The target is the ribonuclease VapC5 from Nocardia.

Target sequence: MTEPDNSFRHQAGLLDTCVCIDLPLIEEAALPIELRISTVTLAELGLGTAMAATAEELAIRTERLLEFEHAFDALPFSSTAARRFTSMSKLVVAAKRNPKPRRMDLMIAAIASANDLPLFTRNPDDFKGLEALLTVVAV

Starting minibinder sequence: DETFIELFERVLEKLIEVAEDIAENHKEVGEIFIEFIKDKLEEFLRDIPKSLSEEERKRLESLVESFFEKLEEIAQ

All structures and binding outcomes described here come from prediction, and none has been measured.

The first mutant changes F to L at position 4, in the binder's first helix, and I to Q at position 48, in a loop. F4 rests on target A55 and L58, while I48 makes no lasting contact. Assuming the binder acquires both mutations, the complex is predicted to be more stable. L4 keeps the contact with target L58, and Q48 stays off the interface. The contacts do not explain the gain, and the mutant becomes the incumbent.

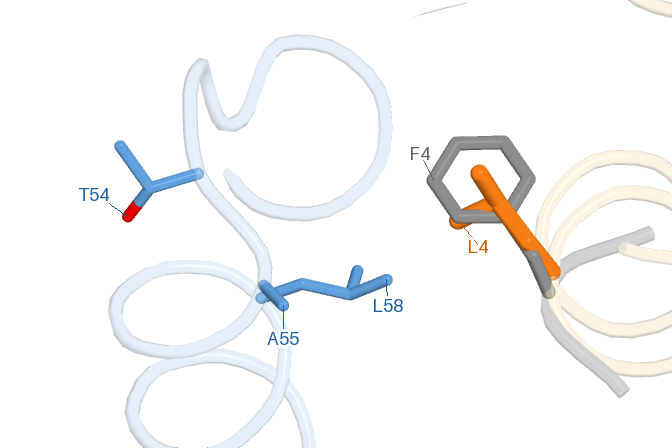
F to L at position 4 beside target T54, A55 and L58, with the old side chain gray, the new one orange and target residues blue. The close-ups each come from a single predicted structure, whose polar contacts are dashed; the description keeps to bonds found in a majority of the models.

The next mutant changes I to W at position 22, where the first helix lies against target F77. Relative to the incumbent, this makes the predicted interaction much weaker. No reliable binding arrangement emerges, possibly because the bulky indole ring cannot fit where isoleucine sits. I22 stays.

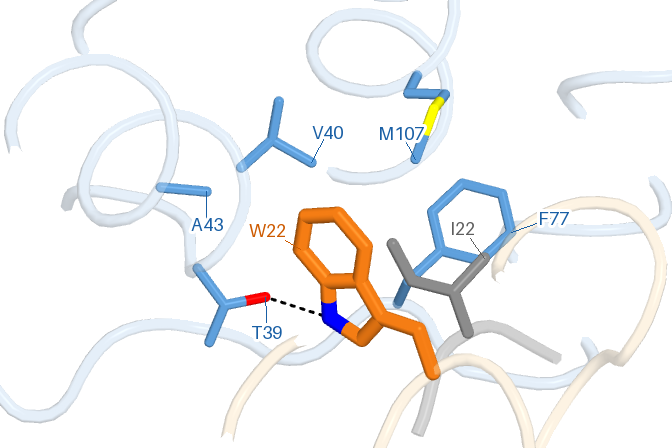
I to W at position 22, with target T39, V40, A43, F77 and M107.

F to V at position 36, in the second helix, is paired with S to R at loop position 51. F36 contacts target M104, and S51 only grazes target A53. Per the model, the pair probably leaves affinity about the same. V36 touches target R103 and M104, R51 brushes target A53, T54 and A55, and binder V29 loses target M107. These small shifts may cancel, and neither mutation is kept.

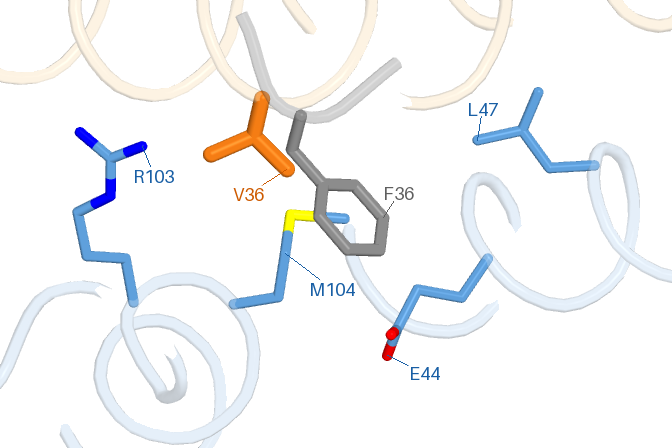
F to V at position 36, with target E44, L47, R103 and M104.

Another mutant changes D to E at position 21 of the first helix, where D21 scarcely reaches target F77. With this mutation, the binder is predicted to grip the target better. E21 lies against target T39 and P76 and hydrogen-bonds to T39 and the backbone of F77. The extra methylene likely brings the carboxylate within reach of these partners. E21 joins the incumbent.

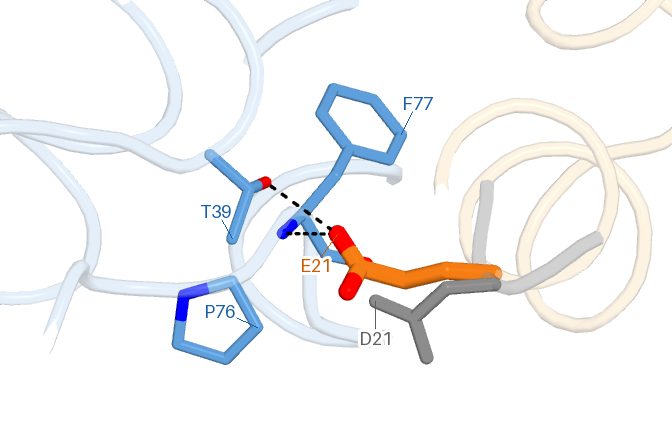
D to E at position 21, with target T39, P76 and F77.

Three mutations then come together: L to D at position 7, I to T at position 22 and E to I at position 35. L7 contacts target T49 and L58, I22 contacts target F77, and E35, in the second helix, forms a salt bridge with target R103. With the incumbent as the baseline, the set sharply lowers predicted affinity. The model finds no convincing placement for the binder. Putting a charge against nonpolar surface, shrinking a hydrophobic side chain and removing an ion pair could each contribute. All three are discarded.

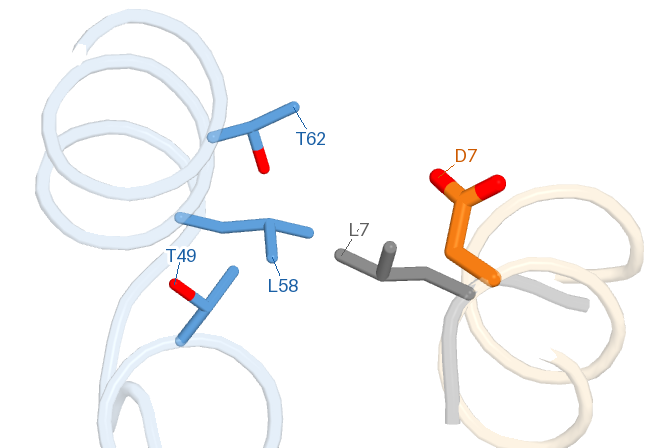
L to D at position 7, overlaid on the earlier design's pose, with target T49, L58 and T62.

Position 36 is next changed alone, from F to L, where the ring contacts target M104. Carrying this mutation, the binder is expected to attach less firmly. L36 touches target R103 and M104, just as valine did without an overall penalty in its paired mutant. Neither the contacts nor the loss of the ring clearly explains the difference. F36 is retained.

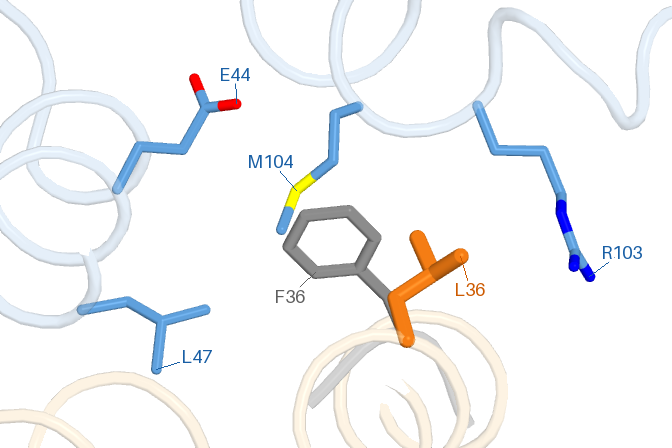
F to L at position 36, with target E44, L47, R103 and M104.

The following mutant combines V to I at position 11, K to I at position 14 and I to V at position 37. V11 sits on target G46 and A50, K14 has no persistent partner in the incumbent, and I37, in the second helix, touches target L47. Assuming the binder acquires all three, the modelled complex is more stable. I11 adds target T49, I14 meets target L65, and V37 keeps target L47. Binder L7 gains target A59, although binder H26 loses a hydrogen bond to target T86 and binder E17 now lies near the like-charged target E69. Broader nonpolar packing along the first helix plausibly outweighs these costs. The three are carried forward together, with no single one credited.

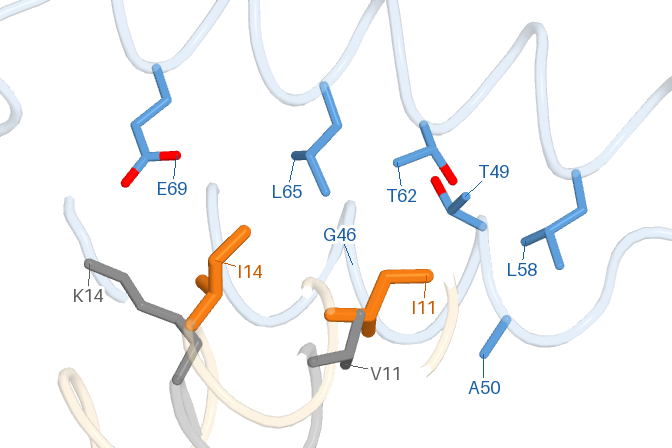
V to I at position 11 and K to I at position 14, with target G46, T49, A50, L58, T62, L65 and E69.

V to F at position 37 replaces a side chain that touches only target L47. Relative to the incumbent, the computed interaction is weaker. F37 reaches target A43, E44 and L47, but binder L15 and F36 both lose L47, and the salt bridge from binder E35 to target R103 disappears. The ring seems to win its contacts by crowding its neighbours, so V37 stays.

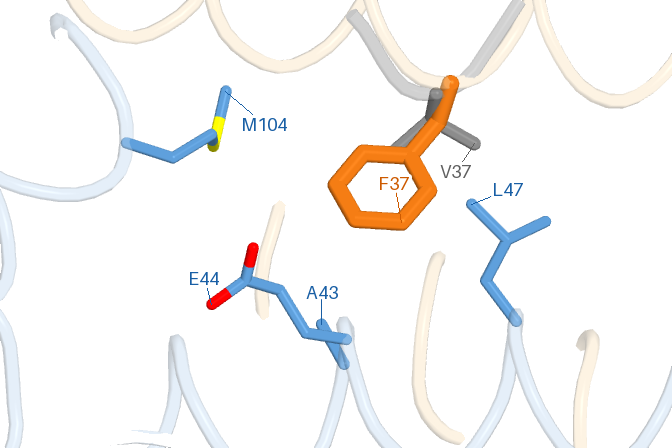
V to F at position 37, with target A43, E44, L47 and M104.

E to K at position 21 reverses the charge of the residue that hydrogen-bonds to target T39 and the F77 backbone. Per the model, this probably lowers affinity greatly. K21 touches only target P76, binder I11 loses target A50, and binder E35 loses its salt bridge. The site likely needs a hydrogen-bond acceptor, a role that lysine's ammonium group cannot fill. The incumbent keeps E21.

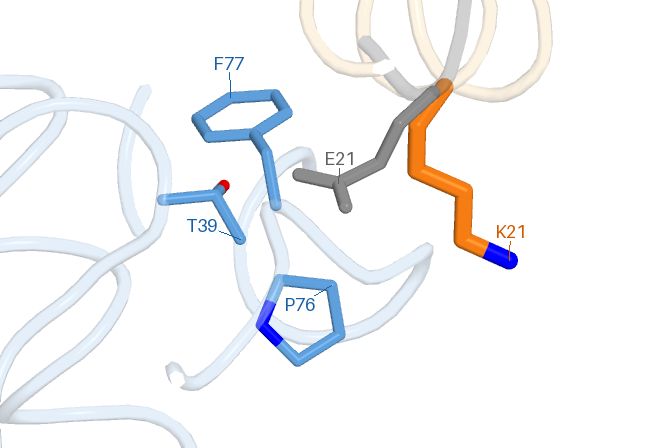
E to K at position 21, with target T39, P76 and F77.

V to M at position 18 is combined with F to L at position 44. V18, in the first helix, rests on target T39 and A43, and F44, in the second, covers target A50 and M51. With this pair, the binder is predicted to grip much worse. M18 adds target V40, L44 keeps both partners, and binder I22 gains target M107. However, binder I11 loses target A50, I14 loses target L65, and E17 moves away from target E69. The longer methionine may displace the first helix, though the smaller side chain at position 44 could also matter. Neither is adopted.

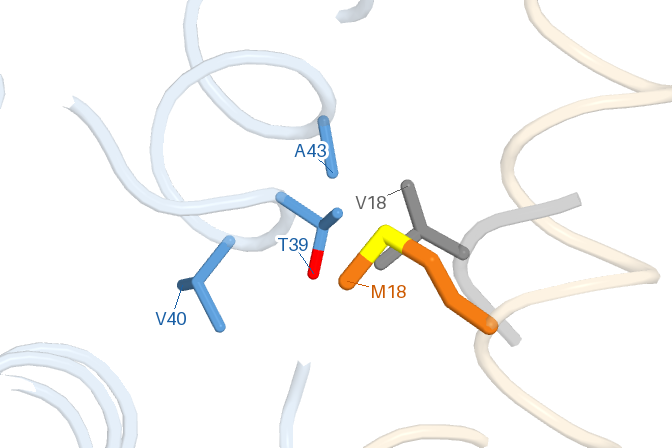
V to M at position 18, with target T39, V40 and A43.

The next pair is I to V at position 11 and E to Y at position 21. I11 spans target G46, T49 and A50, while E21 bonds to target T39 and F77. Against the incumbent baseline, predicted affinity falls steeply. V11 retains only target G46, and Y21 leans on target P76 and F77 without either hydrogen bond. Binder L7 also loses target A59, and F44 loses target M51. Lost polar anchoring and thinner packing are both plausible causes, and the pair is dropped.

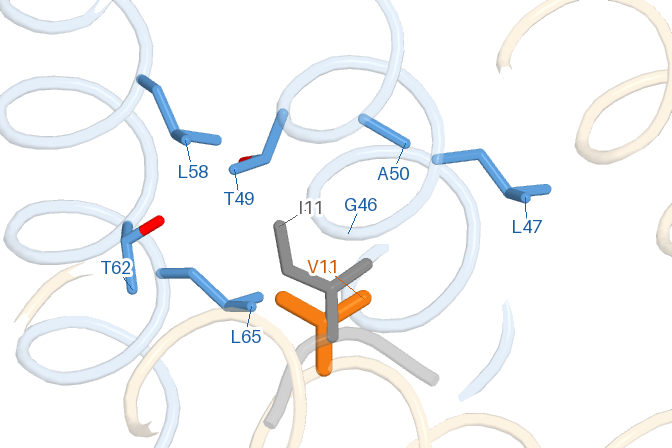
I to V at position 11, with target G46, L47, T49, A50, L58, T62 and L65.

L to F at position 15 alters a first-helix residue lying on target A43 and L47. Carrying it, the binder is expected to attach less firmly. F15 adds target G46, but binder L41 loses target L47 and binder E35 loses its salt bridge. As at position 37, an added ring near target L47 appears to disturb the surrounding side chains. L15 remains.

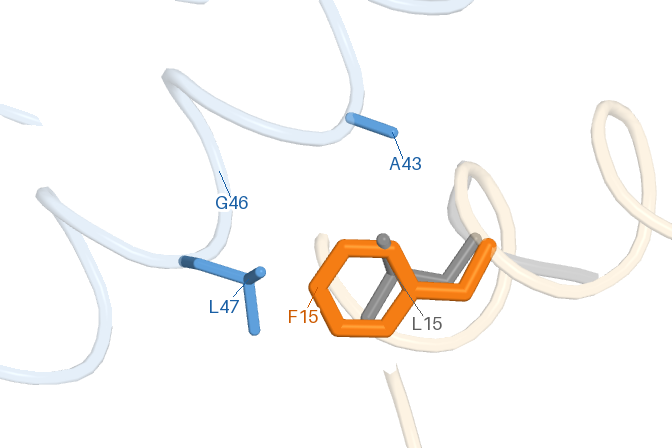
L to F at position 15, with target A43, G46 and L47.

L to Q at position 41 changes a second-helix residue that also contacts target L47. Assuming the binder acquires it, the complex is predicted to be less stable. Q41 only skims target L47 and A50. Binder I11 loses target A50, F44 loses target M51, and E35 loses its salt bridge. A polar amide probably suits this hydrophobic cluster poorly, and L41 is kept.

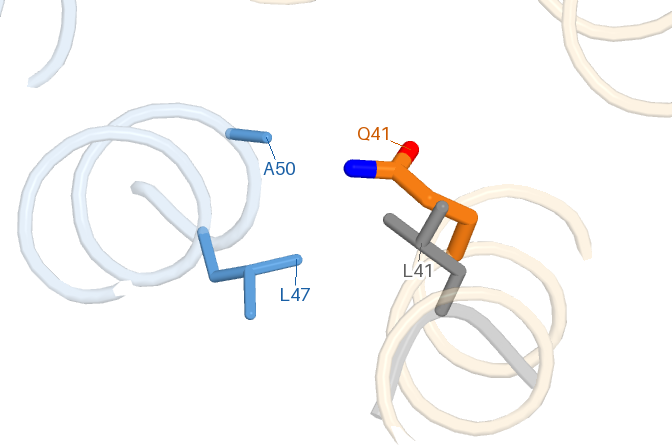
L to Q at position 41, with target L47 and A50.

N to A at position 25 is paired with F to Y at position 36. N25, at the end of the first helix, touches target S78 and S79 and hydrogen-bonds to the backbone of target F77 and S79. F36 now lies on target L47 and M104. Relative to the incumbent, the pair makes the predicted interaction stronger. A25 gives up the hydrogen bonds and sits against target F77 and S78, while Y36 keeps the ring's contacts and hydrogen-bonds to target E44. The new hydroxyl and alanine's preference for helices may both help, but their effects are not separated. This mutant becomes the incumbent.

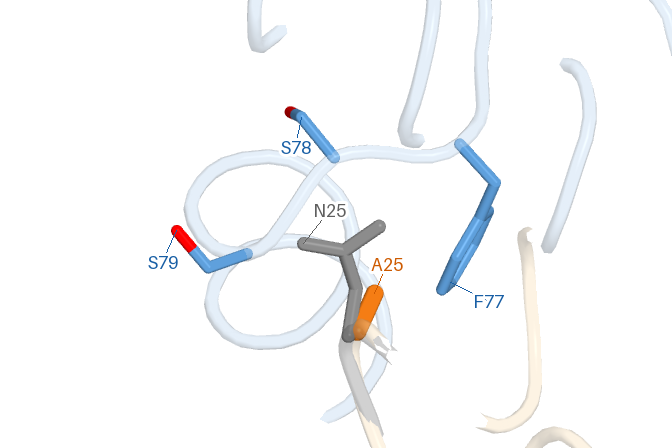
N to A at position 25, with target F77, S78 and S79.

Another mutant combines R to V at position 10 with E to K at position 21. R10, in the first helix, touches target L66 and forms a salt bridge with target E69, and E21 still bonds to target T39 and F77. Per the model, the pair probably lowers affinity by a wide margin. V10 keeps target L66 but cannot form the ion pair, and K21 only brushes target F77. Lysine at position 21 already carries a large predicted cost alone, so the share due to V10 is unknown. Both are rejected.

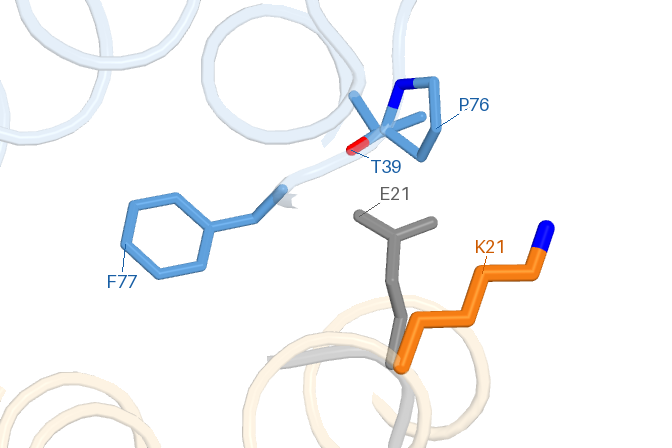
E to K at position 21, with target T39, P76 and F77.

F to W at position 8, A to M at position 25 and F to L at position 44 are then tested together. F8, in the first helix, contacts target A50, A25 contacts target F77 and S78, and F44 contacts target A50 and M51. With these mutations, the modelled binder grips far worse. W8 adds target L58, M25 adds target S79, and L44 keeps its partners, so the contacts leave the loss unexplained. Both mutants containing L44 fare badly, which casts suspicion on it without isolating it. The incumbent stands.

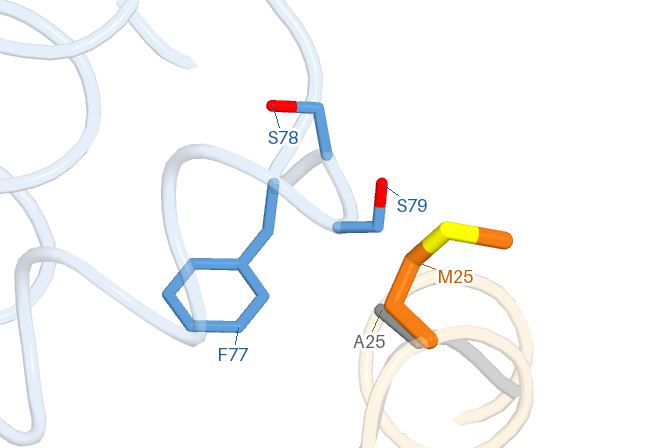
A to M at position 25, with target F77, S78 and S79.

I to Y at position 11 is combined with E to M at position 21. I11 covers target G46, T49 and A50, and E21 supplies its hydrogen bonds to target T39 and F77. With the incumbent as the baseline, the pair greatly lowers computed affinity. Y11 touches target T49 and L65, leaving G46 and A50, while M21 contacts target T39 and P76 without hydrogen bonding. Binder E35 gains a salt bridge to target K100, but binder L4, R10 and V37 lose target A55, L66 and L47, respectively. Tyrosine may be too large here, and methionine lacks the carboxylate. Neither is kept.

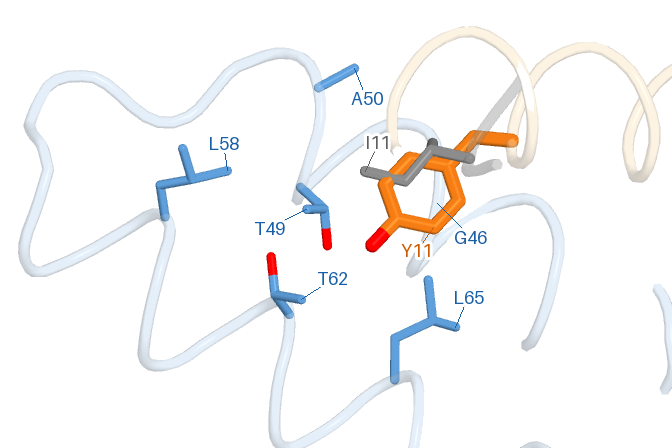
I to Y at position 11, with target G46, T49, A50, L58, T62 and L65.

The best design overall is therefore the incumbent carrying L4, I11, I14, E21, A25, Y36, V37 and Q48. It is predicted to bind far better than the starting design, and its interface is modelled with confidence.

Final sequence: DETLIELFERILEILIEVAEEIAEAHKEVGEIFIEYVKDKLEEFLRDQPKSLSEEERKRLESLVESFFEKLEEIAQ

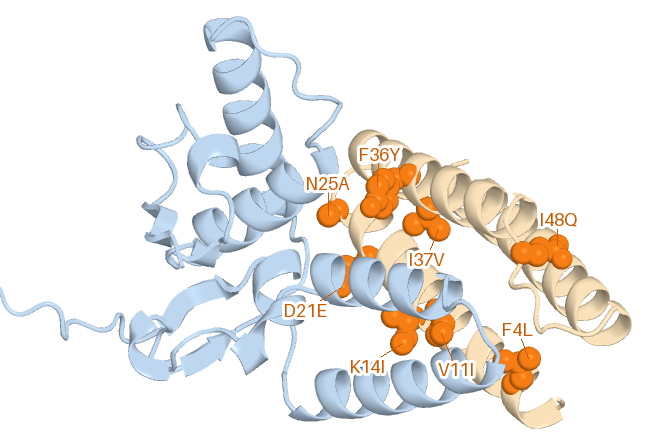
The final complex, with the target pale blue, the binder pale orange and side chains that differ from the start as orange spheres.

For this target, the predictions favor two helices presenting a closely fitted hydrophobic face with a few polar anchors. The clearest preference is glutamate at binder position 21, long enough to hydrogen-bond to target T39 and the F77 backbone. Aspartate does less well, and every mutant with lysine, tyrosine or methionine there does much worse.

Medium-sized aliphatic side chains suit binder positions 15, 37 and 41 around target L47, and position 22 against target F77. Binder L4, L7, I11, I14 and V18 extend this packing, and A25 sits by target S78, though these are tested only in combinations. The best design places aromatic rings at binder position 36, where tyrosine also bonds to target E44, and at positions 8 and 44 over target A50. It retains binder R10 opposite target E69, along with the unvaried V29, I32 and F33 around target M107.

The predictions argue against phenylalanine at binder positions 15 and 37, tryptophan at 22, leucine at 36, glutamine at 41 and loss of the carboxylate at 21. A larger side chain that touches more of the target is not favored when it costs its neighbours their contacts.